Reading a minibinder's interface with a bacterial prolyl isomerase

The surface this binder covers on its target, a bacterial peptidyl-prolyl cis-trans isomerase, consists of an aromatic pocket and neighbouring loops that mix greasy and polar side chains. The 94-residue minibinder lays two helices against those loops and reaches the pocket with a loop of its own.

Target sequence: MKLKLSLLLSLFAFILFSSCNEEETFDEKWKLDNEAQFSKISSNSEYSKINSTSGIGFIMYKVIESGEGEVSPIFTDVVKVRYTGWYKSDWTKPDKYNDDKGNVIINKVVFDTTSKNDVPRSFSVNGVVDGFSTALQHMKVGDKWEVWMPWRLAYGVTGKGNIPGYTTLVFEIELVEIVE

Starting binder: LTEEELRAEIQAIIEVLQAIVARIQAILGYLTAQIAKNSGGKYYDDDDYDPFYGFNYYDPDDEYAGELGEIFDILVAIREELLEIIAVLESILR

A model of the two together, with the target as the first chain:
């Protein structure tokens, strides 16, 4: 099917116009706090760096448990994983703390997890966010990693559901199976 | 070229194609959010919500999506063609 030039030009205009409108949804402090936290992890020698093939950025990871597998998933594979995804509402605070008025604050926001029933979920490697896809393609079956994803490799400027835009995400990922 | 060198070149092509797919997926995620914003944020069923995906394959209502929906569908079609090409190249490496 032949692509219309007018549709391509409209896509360019839309992208440029959307960049000019970024202040409507922008929370500069939240963005800077998330970027600072990822930068702090990037400087921590306990974590290792993997560049995304997209050229957009990199993830940082730490090995929790090494598996016995010898192959990593490729971009078109389907995998089964166990995972927990989270972020903090305030990166400067512990997972749980008392505020100035004595209220208990649950600071670690778990937005998705398989730990409730411990059943692995199936995903296409190319059907998840860039940071998750990048991690999977370097993991081996049986690996469990703690993976830090900057917002450009996660849900970007718009976020998703209750996850704000510009959010650094953390995933604990267990690669259970590569589905051939 | 040696077999090793040829495989390295094919792998390099795969990585370029993956980079293009990732950028298309980022645009699709942005378009999904803009279409939802333009329609009051009611484009997907809560039961079908998956916070993992960088974009949502929900078929937007044409009356609310308009030209953004057309661009979205074109980019989805391009992504699917690129994935087919990547799969063929990967099969050569196996």
């Amino acid at each position: 099917m032949k692509l219309k030039l007018s549709l391509l030009l409209s896509l360019f205009a839309f992208i440029l116009f959307s960049s000019c409108n970024e202040e409507e949804t922008f929370d500069e402090k939240w963005k800077l706090d998330n970027e600072a936290q990822f930068s702090k992890i990037s400087s921590n020698s306990e974590y290792s760096k993997i560049n995304s093939t997209s050229g957009i950025g990199f993830i940082m990871y730490k090995v929790i448990e090494s598996g016995e597998g010898e192959v990593s998933p490729i971009f078109t594979d389907v995998v089964k994983v166990r995972y927990t995804g989270w972020y903090k509402s305030d990166w400067t605070k512990p997972d749980k703390y008392n505020d100035d008025k004595g209220n208990v604050i649950i600071n670690k926001v778990v937005f998705d997890t398989t730990s409730k029933n411990d059943v692995p979920r199936s995903f296409s490697v190319n059907g998840v966010v860039d940071g998750f896809s990048t991690a999977l393609q370097h993991m081996k079956v049986g690996d469990k990693w703690e993976v830090w994803m900057p917002w450009r490799l996660a849900y970007g400027v718009t976020g998703k559901g209750n996850i704000p835009g510009y959010t650094t995400l953390v995933f604990e990922i267990e690669l259970v199976e590569i589905v051939e | 070229l040696t077999e090793e060198e040829l495989r390295a070149e094919i792998q390099a092509i795969i990585e370029v194609l993956q980079a293009i797919v990732a950028r298309i997926q980022a645009i699709l995620g942005y378009l999904t959010a803009q279409i939802a914003k333009n329609s009051g944020g009611k484009y997907y069923d809560d039961d079908d919500y998956d916070p993992f995906y960088g974009f949502n394959y929900y078929d937007p209502d044409d009356e609310y999506a308009g030209e953004l929906g057309e661009i979205f569908d074109i980019l989805v079609a391009i992504r699917e063609e690129l994935l087919e090409i990547i799969a063929v190249l990967e099969s050569i490496l196996r």

All structures and binding outcomes here are computed, not measured in a lab. Each round makes one replacement in the incumbent, the best design so far.

Round 1. Q: Binder Arg79, in helix 2, hydrogen-bonds to the side chain and backbone of target Asn126. Is binding better after R79S? A: No, it is predicted to be far worse, and Arg79 stays. The variant has no reliable placement; serine is probably too short to reach Asn126.

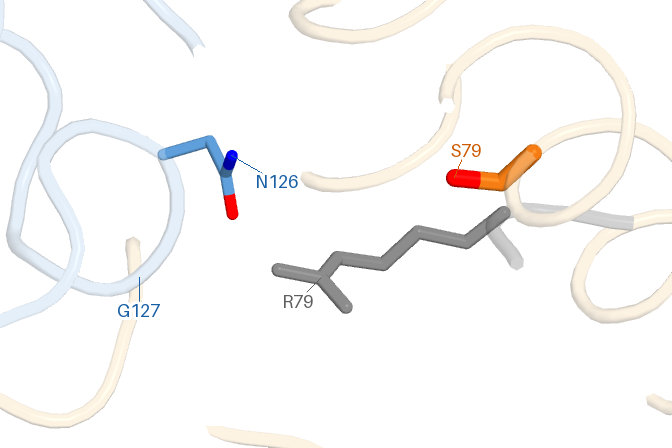
R79S near target Asn126 and Gly127, with the old side chain gray, the new one orange and target residues blue. These views use one predicted model apiece and draw its polar contacts as dashes; only those that persist from model to model count as bonds in the text.

Round 2. Q: Binder Tyr49, in the loop, rests on target Lys160 and Gly161 and hydrogen-bonds to the Lys160 backbone. What effect does Y49D have? A: Predicted binding is about the same, so Tyr49 stays. Aspartate only grazes target Asp112 and Arg121, the pose shifts, and binder Pro51 and Phe52 lose some contacts. Why this costs so little is unclear.

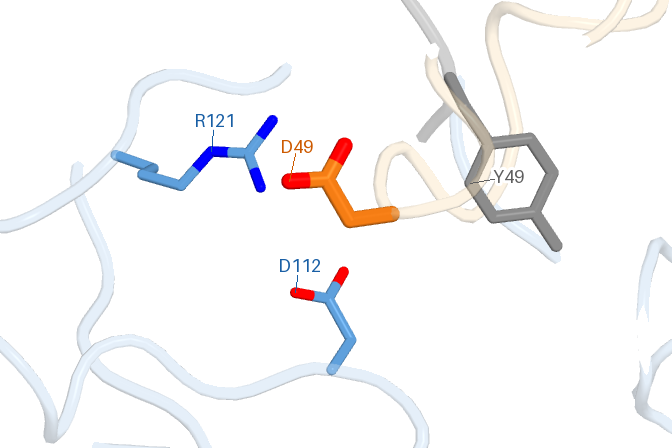
Y49D near target Asp112 and Arg121, with the old binder overlaid on the new pose.

Round 3. Q: Binder Leu83, in helix 2, lies against target Phe75 and Asn126. Is binding increased, decreased or unchanged by L83N? A: Greatly decreased in the prediction, and Leu83 stays. No trustworthy complex emerges. A polar amide is probably a poor partner for the Phe75 ring.

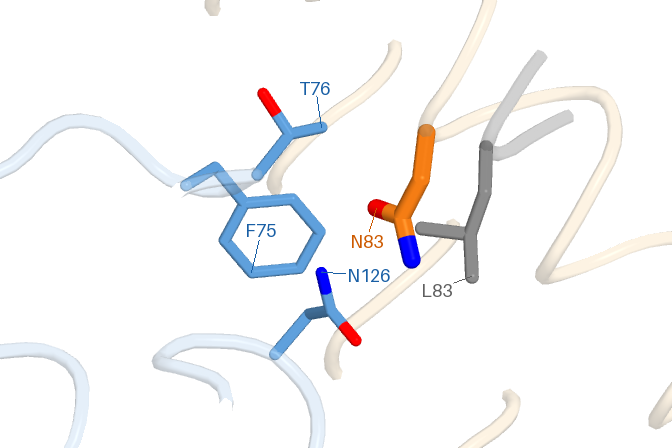
L83N overlaid on the earlier pose, near target Phe75, Thr76 and Asn126.

Round 4. Q: Binder Leu31, in helix 1, has no consistent target contact. Does binding get worse or better with L31K? A: Worse, the prediction says, so leucine remains. The variant's placement is uncertain. Contacts don't explain the loss, though lysine might disturb the binder's own packing.

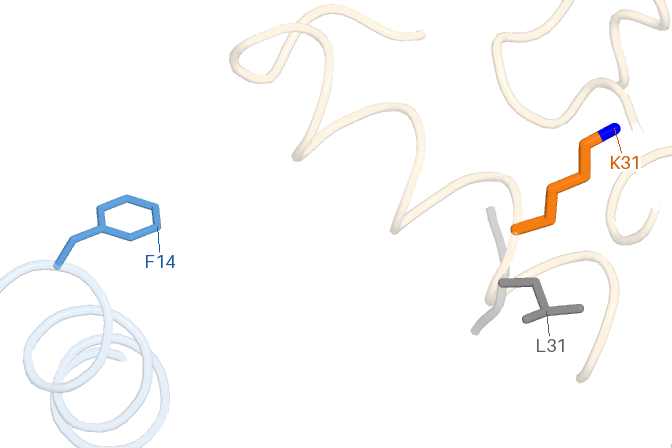
L31K with target Phe14.

Round 5. Q: Binder Gly54, in the loop, just brushes target Val129 and Tyr155. Does G54A retain, exceed or fall short of the incumbent's binding? A: It is predicted to exceed it and becomes the incumbent. Ala54 meets target Val128 and forms a backbone hydrogen bond with Gly127, which binder Tyr53 stops touching. The methyl group may add packing while steadying the loop.

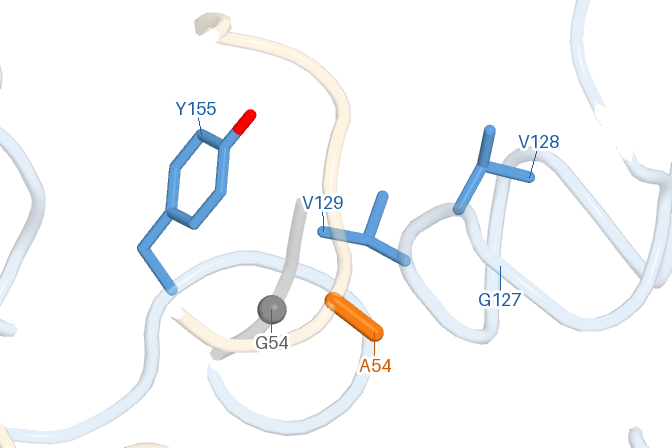
G54A among target Gly127, Val128, Val129 and Tyr155.

Round 6. Q: Binder Leu68, in helix 2, touches target Phe14, outside the main site. Does L68M weaken or strengthen the association? A: Neither appreciably, as modelled, and Leu68 stays. Methionine also touches Phe14, although binder Gln34 no longer does. One greasy side chain seems to stand in for another.

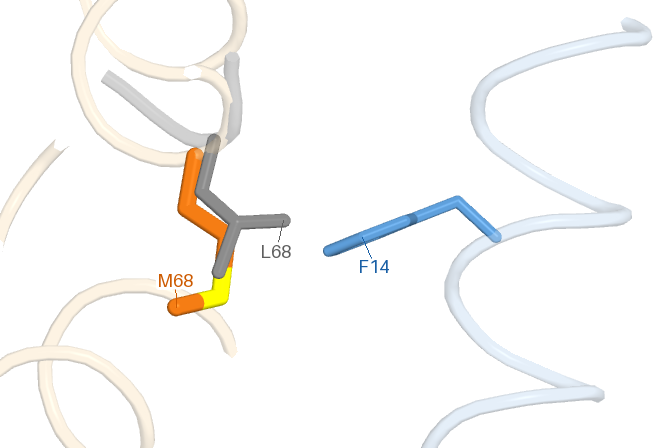
L68M beside target Phe14.

Round 7. Q: Binder Arg94, at the chain's end, touches target Ile74 and forms a salt bridge with Asp77. Is binding better after R94K? A: No, it is predicted to be about the same, and Arg94 stays. Lysine keeps the charge but holds no lasting contact, suggesting the bridge contributes little.

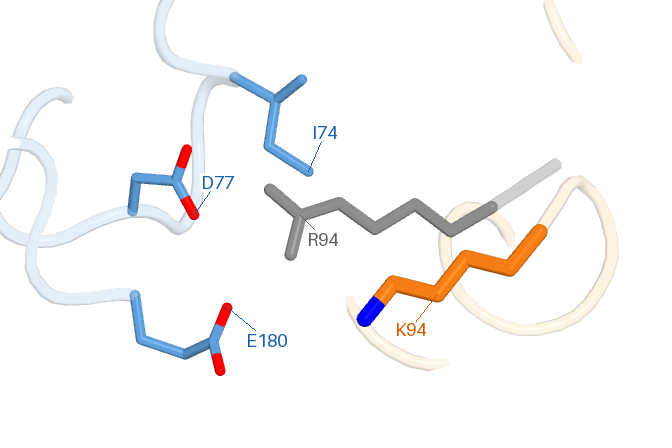
R94K near target Ile74, Asp77 and Glu180.

Round 8. Q: Binder Gln18, in helix 1, hydrogen-bonds to target Thr53 and leans on Phe75. How does Q18W affect binding? A: Very unfavourably, by prediction, so it is dropped. The variant cannot be placed with confidence. Tryptophan's broad, rigid ring may not fit where a slender side chain does.

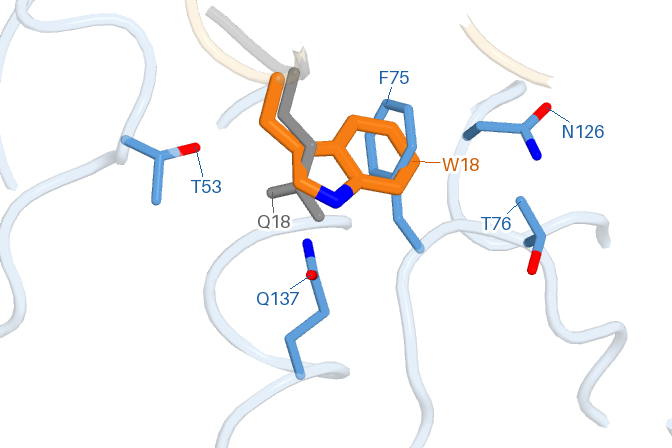
Q18W overlaid on the earlier pose, near target Thr53, Phe75 and Gln137.

Round 9. Q: R79G removes the binder side chain that hydrogen-bonds to target Asn126. Does binding rise, fall or hold? A: Predicted binding falls steeply, and Arg79 stays. No dependable pose is found. Like serine, glycine presumably cannot span the gap, and it may also loosen the helix.

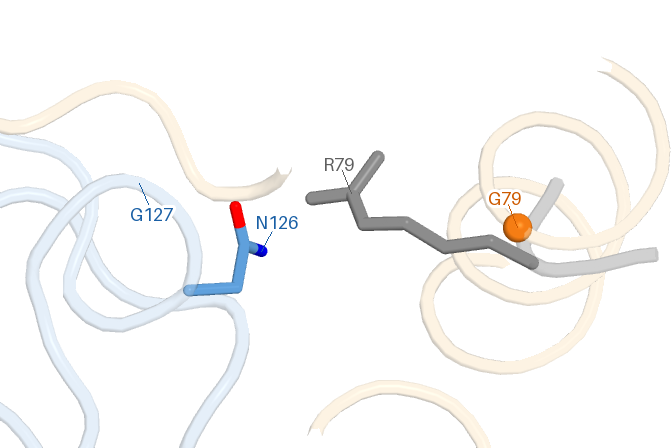
R79G near target Asn126 and Gly127.

Round 10. Q: Binder Ala22, in helix 1, scarcely reaches target Ser54 and Asp130. Is binding worse or better with A22M? A: Better, as computed, and this is the new incumbent. Met22 settles against target Phe75, Asn126 and Asp130, though binder Gln18 loses its hydrogen bond to Thr53. The longer side chain probably fills space that alanine leaves empty.

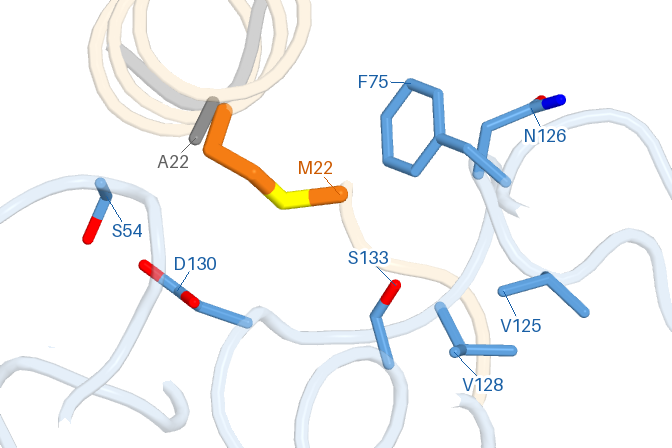
A22M among target Ser54, Phe75, Asn126 and Asp130.

Round 11. Q: Binder Phe55, in the loop, skims target Lys160. Does F55D match, exceed or trail the incumbent? A: It roughly matches it in predicted binding and is not kept. Aspartate also only skims Lys160, while contacts elsewhere come and go. The opposite charges apparently form no useful pair.

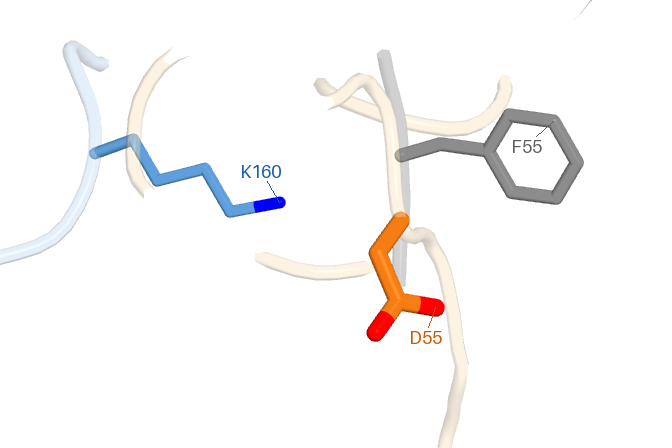
F55D beside target Lys160.

Round 12. Q: Binder Glu90, in helix 2, touches target Ile74 and Thr76, hydrogen-bonding to the latter. Does E90F weaken or strengthen the association? A: The modelled association hardly changes, and Glu90 stays. Phenylalanine covers the same residues without that bond. Packing may suffice here, or hydrogen bonds gained elsewhere may compensate.

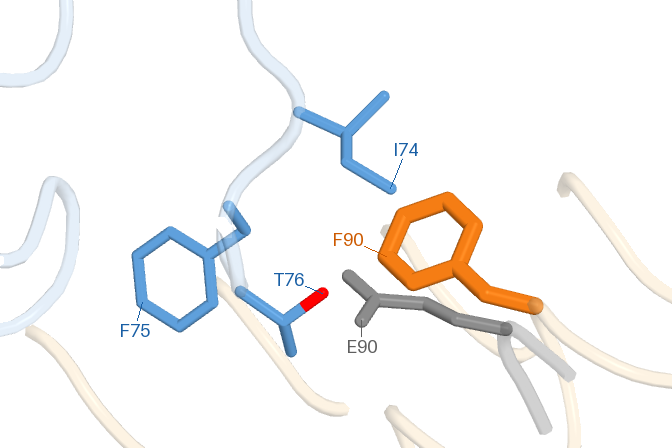
E90F near target Ile74, Phe75 and Thr76.

Round 13. Q: Binder Leu68 sits against target Phe14. Is binding better after L68R? A: No, the prediction is essentially unchanged, and leucine remains. Arginine finds no regular partner on the target. Together with L68M, this suggests that the Phe14 contact is dispensable.

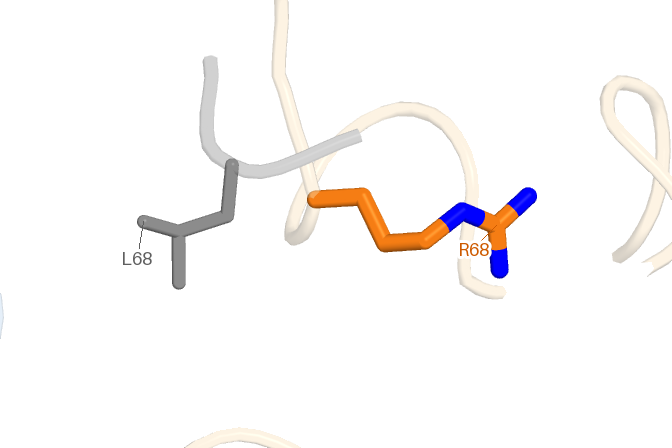
L68R with the old binder overlaid on the new pose and no target residue close enough to draw.

Round 14. Q: Binder Phe52, in the loop, occupies the pocket of target Tyr83, Phe123, Val128, Phe132 and Phe171, its backbone hydrogen-bonded to Tyr155. What is the effect of F52L? A: Favourable: predicted binding improves, and the variant becomes the incumbent. Leu52 touches the same pocket residues, while its backbone bonds to that of target Val129 instead. Binder Asp50 and Arg79 each lose a hydrogen bond. Leucine may sit more comfortably, but contacts alone don't explain the gain.

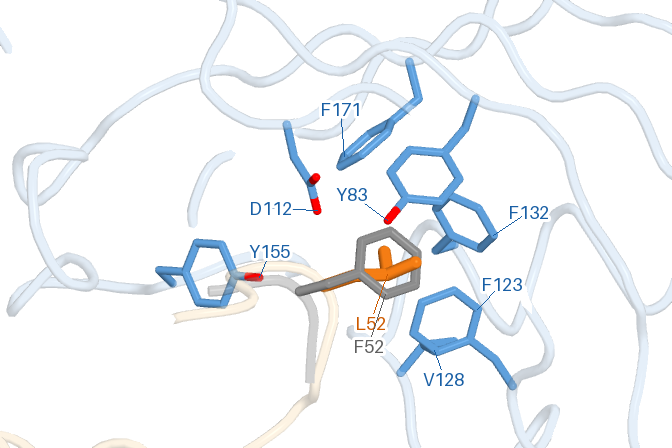
F52L among target Tyr83, Phe123, Val128, Phe132, Tyr155 and Phe171.

Round 15. Q: Binder Gln18 now touches only target Phe75. Is binding increased, decreased or unchanged by Q18K? A: Increased in the prediction, and the replacement is kept. Lys18 lies along target Thr53 and Phe75 and hydrogen-bonds to Gln137. Unlike tryptophan, a slim, flexible chain can probably pass the ring and reach a polar partner.

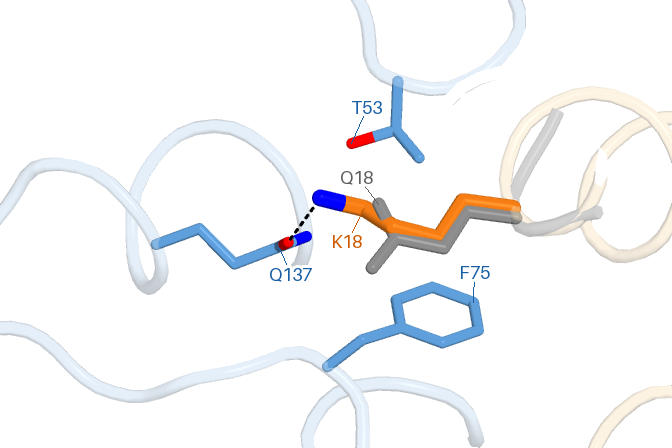
Q18K near target Thr53, Phe75 and Gln137.

Round 16. Q: Binder Tyr44, in the loop, makes no sustained target contact. Does Y44D weaken or strengthen the association? A: Neither to any clear degree, as computed, so Tyr44 stays. Aspartate is likewise unengaged, although binder Asn56 loses a hydrogen bond to target Lys160. The position appears peripheral.

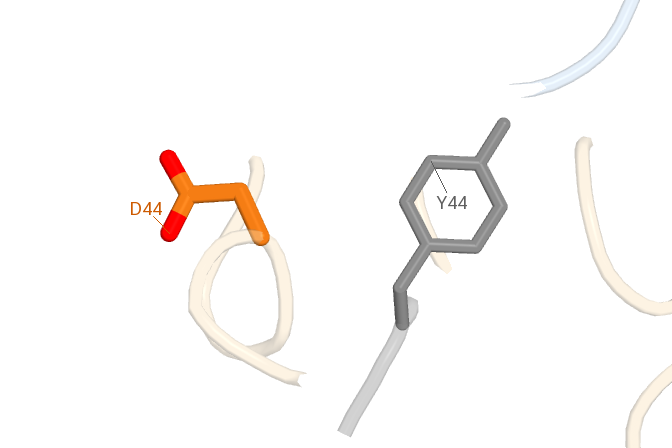
Y44D with the old binder overlaid on the new pose and no target residue near enough to show.

The best design carries G54A, A22M, F52L and Q18K. Its predicted binding is far better than the start's, and its interface is modelled with confidence.

Final binder: LTEEELRAEIQAIIEVLKAIVMRIQAILGYLTAQIAKNSGGKYYDDDDYDPLYAFNYYDPDDEYAGELGEIFDILVAIREELLEIIAVLESILR

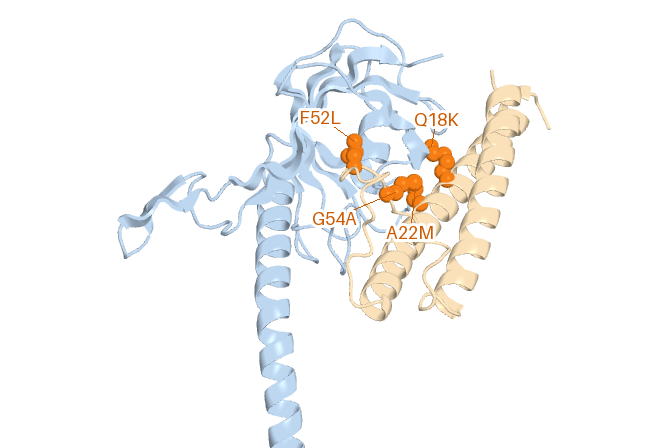
The final complex, with the target pale blue, the binder pale orange and side chains that differ from the start as orange spheres.

So what does this target want? In the aromatic pocket, the predictions favour a hydrophobic residue at binder position 52, leucine over phenylalanine, supported by alanine rather than glycine at 54. Around target Phe75 and Asn126, they favour a long, flexible methionine at binder position 22, a greasy leucine at 83, and a slender lysine with its charged tip at 18. They also favour keeping binder Arg79, although its bonds to Asn126 are no longer evident in the final model.

The predictions argue against tryptophan's bulk at binder position 18, serine or glycine at 79, polar asparagine at 83, and lysine at 31. They are largely indifferent to the replacements tried at 44, 49, 55, 68, 90 and 94, even where those remove a hydrogen bond or a salt bridge.